Q: A phenylalanine on one helix of the target, an AB hydrolase-1 domain-containing protein from Pseudomonas, lies against several side chains of a nanobody. Where does that design stand at the outset?

The target: MIETLVRAGHTVVSLEGPGHGRSPGEQANVVLFARALLEAAAELPPLRAVIGHSMGGASVLLALQMGLRTEAAVSIAAPARLLGVLRGFAHRLGLPARARAAFIRQIERDVGMQIARLDVTGYQLELPGLVVHAADDALVAADEAQVIHKAWFDSRLMLLEAGGHQRVLSDPRLGEAVLELLARAAAPARQSA

The starting nanobody: QVKLEESGGGLVQAGRSLRLSCAASEHMSSLQTMGWFRQAPGKERESVAVIYLIFNIISYADSVKGRFTISRDNAKKTLYLQMNSLKPEDTAVYYCAAEPFFSPGYPSWGQGTQVTVSS

Predicted complex (target, then binder):
């Protein structure tokens, strides 16, 4: 994908969150990475697109909801419904109602926001988008891509038959789809009312 | 269903440390959530530390924050709880719990390990 974009004349900037790769610090979570993305974008020229994979995809969508400005965005193999995961775990373990409520409150304190804000079904995503997922993804169910696509009116869904959670990034159709998205996002009549 | 086996509990003096281990039957990549819970005699079971693996969110109960650390070793399929500066109030049976991606309606509990902190 990166090679395809560079050959088409785009500059590609990669963001590495705290605790990822060789960066010092605590392990990044979806909220911290979204904040890091917002801070990094403020230091860059206007962005044509922002692309995120897995947790990075969830962080891109959260960052957009938090005011990230870009012409287009791509979500790859991303989870949509963190609220259901967080709320449901305590319930499915059979914890009493009081313990479940305490559990939710401790999560919200640690992430620094209400967990309802971590569910894409409540987002207002109005920019052009591309949602990519492999149907055989064993880590994040492809249904999550359908949820994102439904919540994101100006998005297209690219559902690949194979590639799993990781090899989807190597599909040659991905780079082509991103270039098509960039061309669509550049159309002169895209002024909001 | 994921099978979980806790170890590392015991009797320890206040101010000392213990490390709990939870061996899982599944690789961490097949799990969406894991955590440590505890239940003292006559009390309801409460969360201690939970990790939401795909989002990499870690949450601690207020009573243990700064003293306890959750961590994992993917190669060993093992979740850890490092418990430092133990207090008598930390006395409880500690349980590991996990929920897989493929069967999110079927979370599992371990059998528990007793931690007793003497004053």
């Amino acid at each position: 994908m990166i090679e395809t974009l560079v050959r088409a004349g785009h500059t590609v900037v990669s963001l590495e969150g705290p605790g990822h790769g060789r960066s010092p610090g605590e392990q990044a979570n979806v909220v911290l990475f979204a904040r890091a993305l917002l801070e990094a974008a403020a230091e860059l020229p206007p962005l044509r697109a922002v692309i995120g994979h897995s947790m990075g995809g969830a962080s891109v969508l959260l960052a957009l909801q938090m005011g990230l400005r870009t012409e287009a965005a791509v979500s790859i193999a991303a989870p949509a419904r963190l609220l259901g995961v967080l709320r449901g775990f305590a319930h499915r373990l059979g914890l009493p109602a009081r313990a479940r409520a305490a559990f939710i409150r401790q999560i919200e304190r640690d992430v620094g926001m209400q967990i309802a804000r971590l569910d894409v079904t409540g987002y207002q995503l109005e920019l052009p988008g591309l949602v990519v997922h492999a149907a055989d993804d064993a880590l994040v169910a492809a249904d999550e891509a359908q949820v994102i696509h439904k919540a994101w009116f100006d998005s297209r869904l690219m559902l690949l038959e194979a590639g799993g959670h990781q090899r989807v990034l190597s599909d040659p159709r991905l780079g082509e789809a991103v270039l098509e998205l960039l061309a669509r996002a550049a159309a002169p009549a895209r002024q909001s009312a | 269903q994921v099978k979980l086996e806790e170890s590392g509990g015991g009797l320890v003096q206040a101010g000392r440390s213990l490390r709990l281990s939870c061996a899982a039957s599944e690789h961490m990549s097949s799990l969406q959530t894991m955590g440590w819970f505890r239940q003292a005699p006559g009390k309801e079971r409460e969360s201690v530390a939970v990790i939401y693996l795909i989002f990499n969110i870690i949450s601690y109960a207020d009573s243990v924050k700064g003293r306890f650390t959750i961590s994992r070793d993917n190669a060993k399929k093992t979740l850890y709880l490092q418990m430092n500066s133990l207090k008598p109030e930390d006395t409880a049976v500690y349980y590991c719990a996990a929920e897989p991606f493929f069967s999110p309606g079927y979370p599992s509990w371990g059998q528990g390990t007793q931690v007793t902190v003497s004053s």

A: That residue is the target's F89, part of a hydrophobic patch with L93 and F103. The nanobody's framework, CDR1 and CDR3 meet this patch, while CDR2 reaches toward the target's V30 and D110. Numbering is sequential along each chain, with no antibody scheme. All structures and outcomes here are computed predictions, untested by experiment.

Q: The nanobody's S59, in CDR2, hydrogen-bonds to the target's D110 and Q106 backbone and lies against I107. Is the S59Y version a better binder?

A: No, it is predicted to be far poorer, and no reliable pose emerges. A tyrosine probably cannot fit where the small serine makes its bonds.

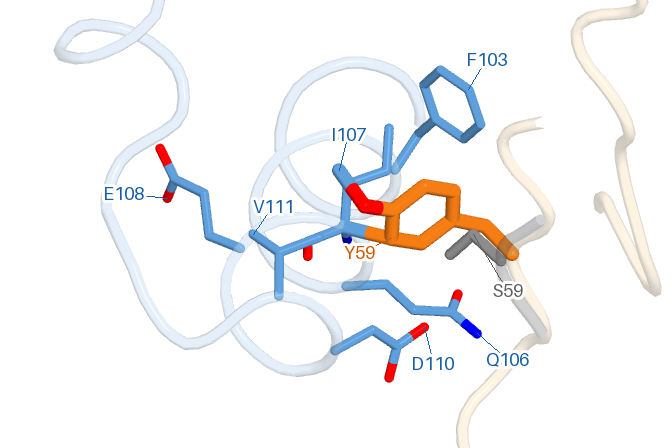
S59Y near the target's Q106, I107 and D110, with the old side chain gray, the new one orange and target residues blue. The close-ups each come from a single predicted structure, whose polar contacts are dashed; some don't hold up in repeat predictions, and the text doesn't count them.

Q: Q32 in CDR1 rests on the target's V85, and F101 in CDR3 on its L139. Does Q32L/F101W bind better or worse than the best design so far?

A: Worse; predicted binding drops. The placement is too uncertain to read contacts from, and this pair alone cannot show which mutation is responsible.

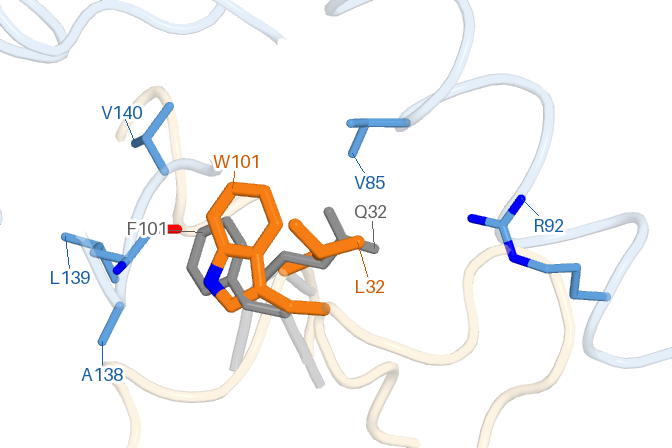
Q32L/F101W laid onto the earlier pose, near the target's V85 and L139.

Q: Would Q32L alone, at that V85 contact, tighten or loosen the grip?

A: Loosen it greatly, the prediction says, again without a dependable pose. Leucine might seem a natural partner for valine, but glutamine's polar end may matter here. F101W is evidently not needed for the loss.

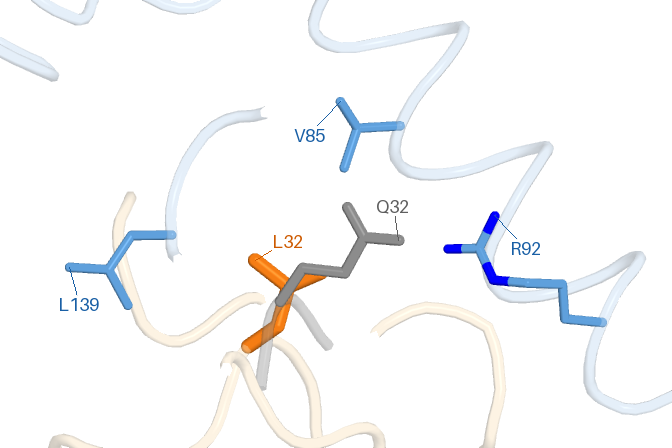
Q32L near the target's V85, R92 and L139.

Q: G35 in CDR1 has no steady contact with the target. Is G35V a better binder?

A: Yes, far better by prediction, and it is carried forward. The valine packs against the target's F89 and F103, probably filling a hollow that glycine leaves between them. That appears to outweigh lost contacts with the target's F89, P96 and L139 elsewhere.

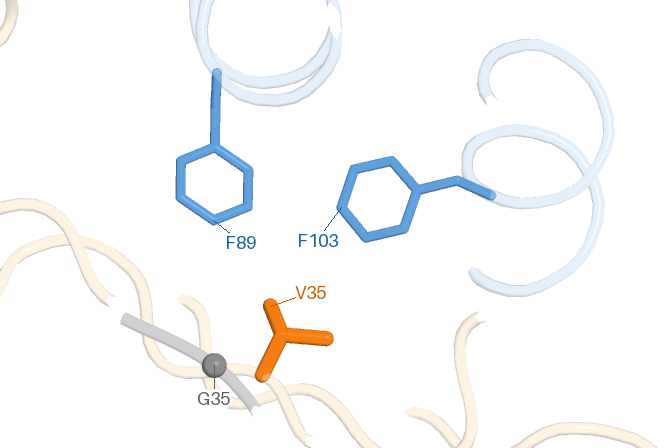
G35V with the target's F89 and F103.

Q: I58 in CDR2 only grazes the target's D110. Does I58T bind better or worse?

A: Much worse, as modelled. Threonine brushes the target's P24, G25 and D110, while the nanobody's F55 and N56 lose their hydrogen bonds to the target's backbone. The larger residue may help hold CDR2 in shape.

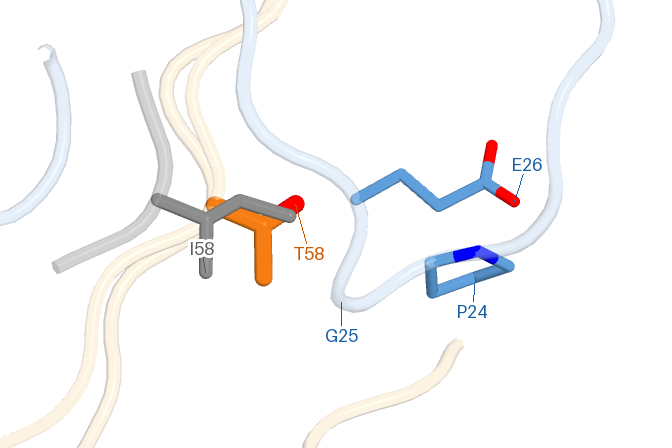
I58T near the target's P24, G25 and E26.

Q: P104 in CDR3 is by now only just in reach of the target's R92. Would P104F tighten or loosen the grip?

A: It is predicted to tighten it, and joins G35V in the best design so far. The phenylalanine makes no steady target contact, so contacts do not explain the gain.

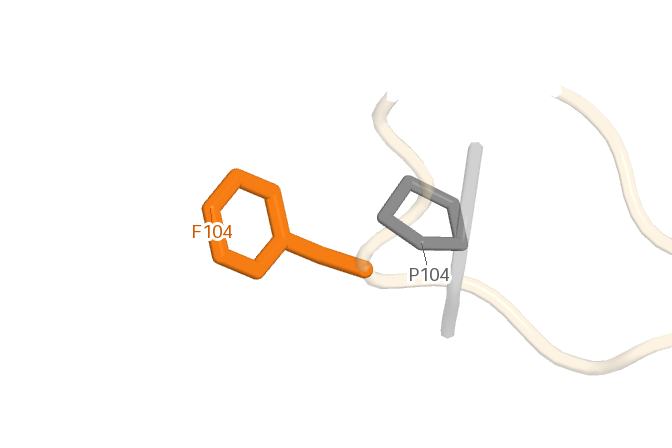
P104F, with the old binder laid onto the new pose and no target residue close enough to draw.

Q: V35 sits against the target's F89 and F103. Is V35I a better binder?

A: No, it is expected to be far poorer. Isoleucine touches the target's F89 and L93 instead, and framework contacts rearrange, with the nanobody's S47 losing its hydrogen bond to the target's Q106. One extra carbon may overfill the hollow.

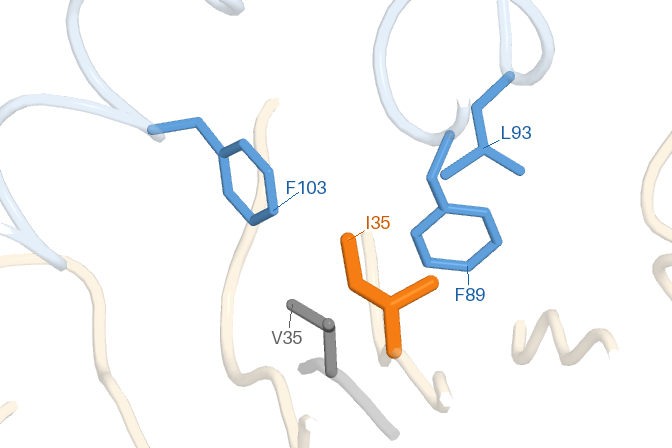
V35I with the target's F89, L93 and F103.

Q: F102 in CDR3 lies on the target's A138 and A141. Does F102L, paired with V35I at the F89 patch, bind better or worse?

A: Worse; computed binding drops, though less than with V35I alone. Here isoleucine keeps both of the target's phenylalanines, while leucine scarcely reaches the two alanines. The contacts do not account for the milder loss.

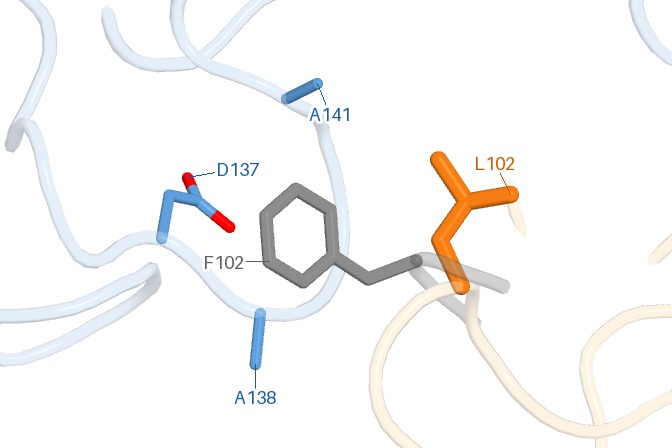
F102L near the target's D137, A138 and A141.

Q: Would F102W, replacing the same ring on those alanines, tighten or loosen the grip?

A: Loosen it sharply, by prediction. Tryptophan ends up against the target's M55, away from the alanines, which suggests that the double ring is too bulky for the original spot.

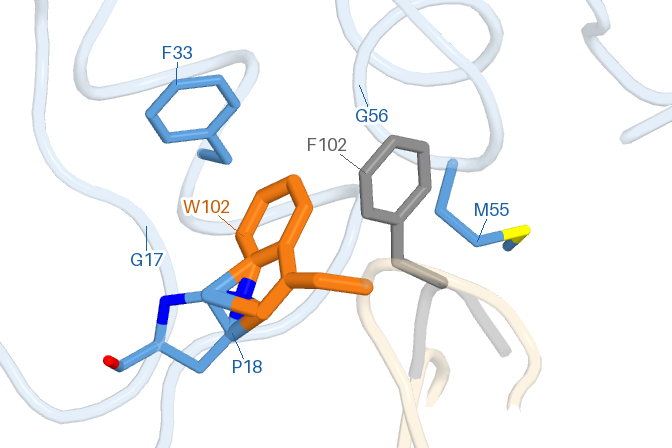
F102W near the target's P18, F33 and M55, with the old binder laid onto the new pose.

Q: N56 in CDR2 hydrogen-bonds to the target's Q27 side chain and the backbone of Q27 and A28. Is N56I a better binder?

A: No, it is modelled as poorer. Isoleucine rests on the target's A28, N29 and M55, but its side chain cannot hydrogen-bond, and the packing apparently fails to compensate.

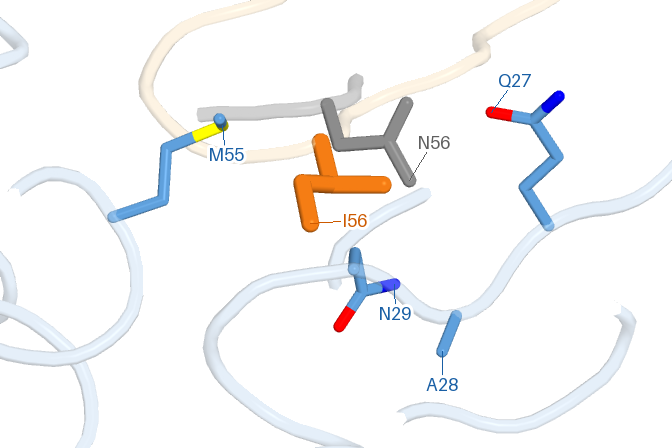
N56I with the target's Q27, A28, N29 and M55.

Q: I58 now leans on the target's P24. Does I58Y bind better or worse?

A: Better; predicted binding improves, and the mutation is kept. Tyrosine covers the target's P24 and G25, a surface well suited to a flat ring. The nanobody's N56 gains a hydrogen bond to the P24 backbone and its S59 another to Q106, so CDR2 may be better seated.

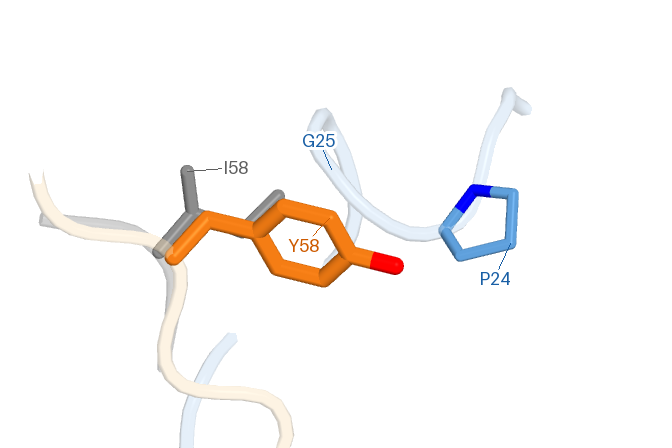
I58Y with the target's P24 and G25.

Q: F55 in CDR2 pairs backbones with the target's V30 and nestles among V30, A58, P79, L82 and L118. F102 touches the target's A138. Would F55M/F102Y tighten or loosen the grip?

A: Tighten it, in the prediction, and both carry forward. Methionine keeps the backbone bond and the target's V30, P79 and L82. Tyrosine hydrogen-bonds to the target's D137 backbone and lies along A138 to A141, while the nanobody's S103 and F104 also reach A138. That fuller coverage could explain the gain, but neither mutation is tried alone.

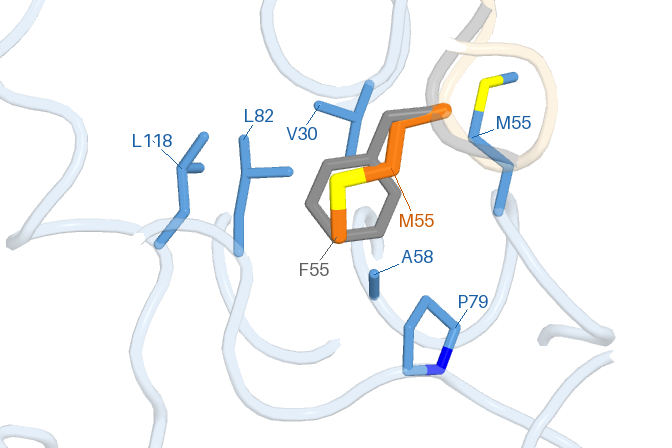
F55M among the target's V30, A58, P79, L82 and L118.

Q: I54 in CDR2 contacts the target's P79 and V140. Is I54S a better binder?

A: No, it is predicted to be poorer. Serine hardly meets the target's M55 and P79, and CDR3 loses contacts with the target's A138 and L139. Isoleucine probably supplies hydrophobic bulk that supports both loops.

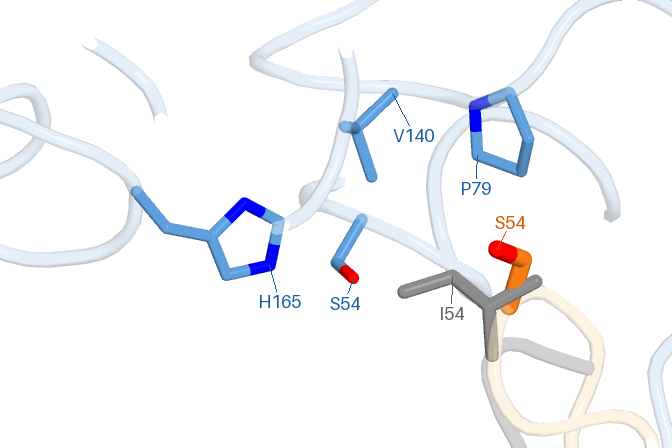
I54S near the target's S54, P79, V140 and H165.

Q: Y58 covers the target's P24 and G25. Does Y58T bind better or worse?

A: Worse; modelled binding drops. Threonine merely skims the target's D110, and the nanobody's N56 loses its bond to the P24 backbone. Both threonine trials suggest that this position needs a larger side chain.

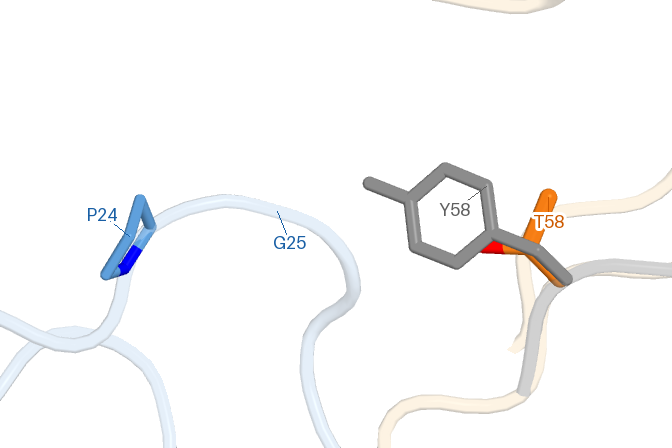
Y58T near the target's P24 and G25.

Q: P107 in CDR3 sits against the target's F89, R92 and L93. Would P107N tighten or loosen the grip?

A: It is expected to loosen it a great deal. Asparagine makes only glancing contact with all three, the pose shifts, and distant CDR2 loses bonds to the target's P24 and Q27. Proline's rigid, nonpolar ring likely both fits the helix and braces CDR3.

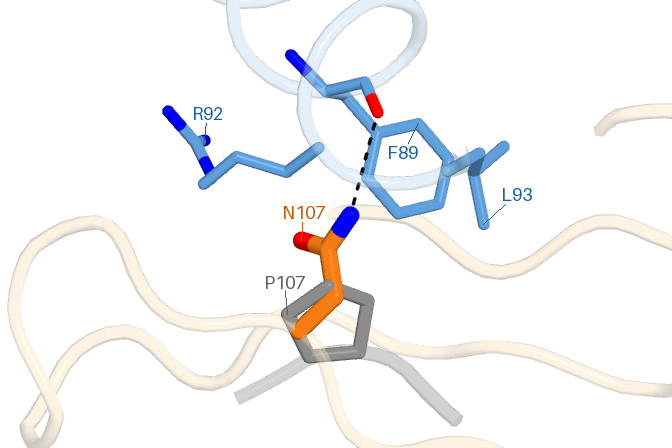
P107N with the target's F89, R92 and L93.

Q: N56 now bonds to the backbone of the target's P24, Q27 and A28. Is N56W a better binder?

A: No, poorer by prediction. Tryptophan touches the target's H20, A28 and M55, but the bonds vanish and the nanobody's Y58 slips off G25. Added bulk seems no substitute for polar pairing.

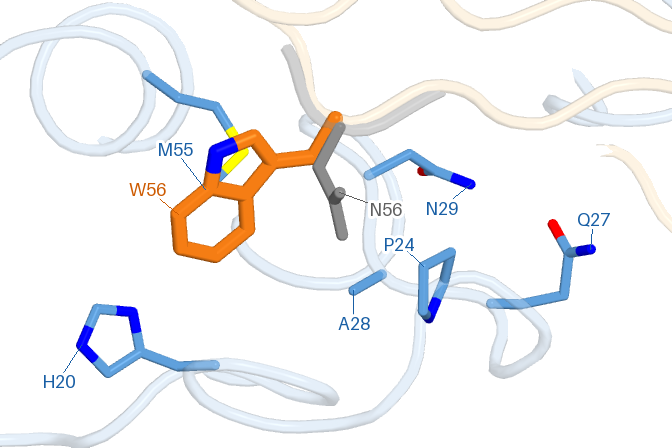
N56W near the target's H20, A28 and M55.

Q: Does N56T, at the same three backbone bonds, bind better or worse?

A: Worse; computed binding drops. Threonine lies against the target's Q27 and A28 without bonding to them. Polarity alone seems insufficient without the reach and geometry of asparagine's amide.

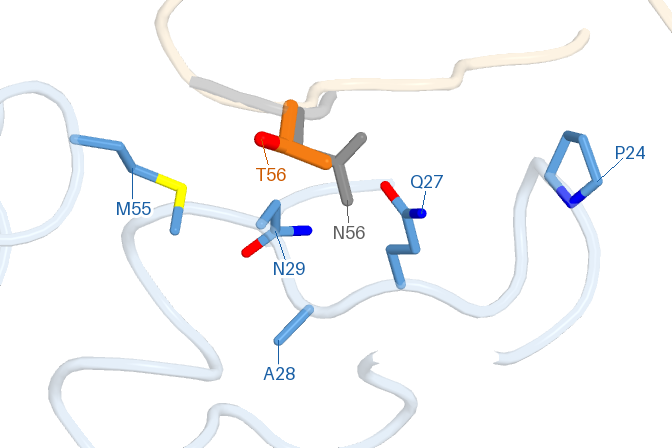
N56T near the target's P24, Q27 and A28.

Q: E99 in CDR3 touches the target's F89 and forms a salt bridge with R92. Would E99H, together with N56P at the backbone-bonding position, tighten or loosen the grip?

A: Loosen it greatly, as modelled. Histidine keeps the target's F89 but loses the salt bridge, and proline only grazes its A28, N29 and M55. The nanobody's Y58 also leaves its perch, and Y102 loses its backbone bond. Either mutation could contribute, and their shares cannot be separated.

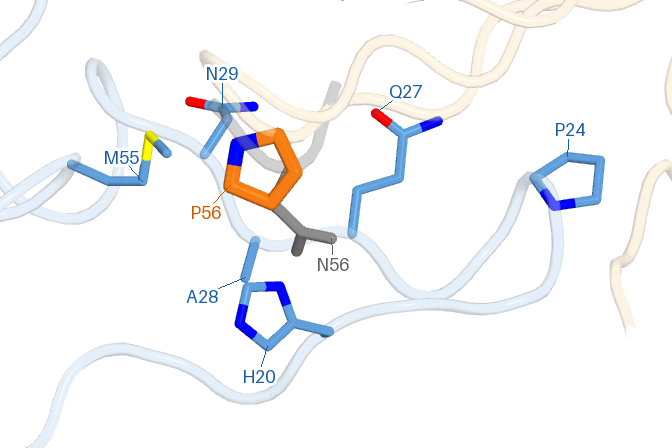
N56P near the target's A28, N29 and M55.

Q: Which design comes out best overall?

A: The one carrying G35V/F55M/I58Y/F102Y/P104F. It is predicted to bind far better than the start, with a confidently modelled interface.

Its sequence: QVKLEESGGGLVQAGRSLRLSCAASEHMSSLQTMVWFRQAPGKERESVAVIYLIMNIYSYADSVKGRFTISRDNAKKTLYLQMNSLKPEDTAVYYCAAEPFYSFGYPSWGQGTQVTVSS

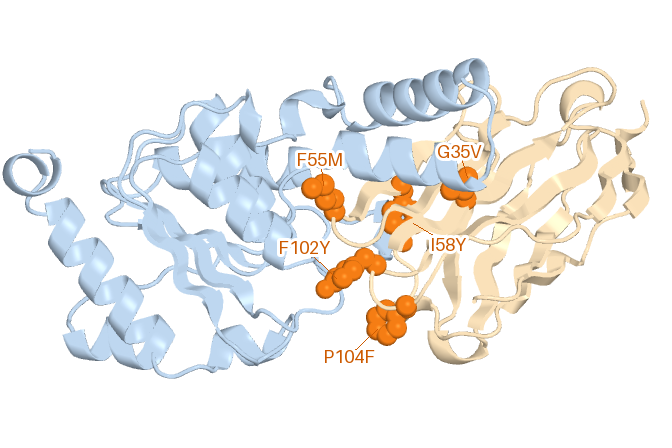
The final complex, with the target pale blue, the nanobody pale orange and side chains that differ from the start as orange spheres.

Q: What does this target want from a binder?

A: The predictions favor closely fitted nonpolar side chains on the target's F89, L93 and F103 patch: valine at nanobody position 35 and proline at 107, with the framework's F37 and W109 alongside. In CDR2 they favor hydrophobic residues at 54 and 55 near the target's P79, asparagine at 56 for the exposed backbone, tyrosine at 58 over P24 and G25, and a small serine at 59 beside D110.

In CDR3, the best design has tyrosine at 102 along the target's A138 loop, though its benefit is seen only with F55M, and phenylalanine at 104, whose gain is unexplained. It also keeps the salt bridge from E99 to the target's R92.

The predictions argue against excess bulk at 35, 59 and 102, small polar replacements at 54, 58 and 107, leucine at 32, and trading the hydrogen bonds of N56 for packing.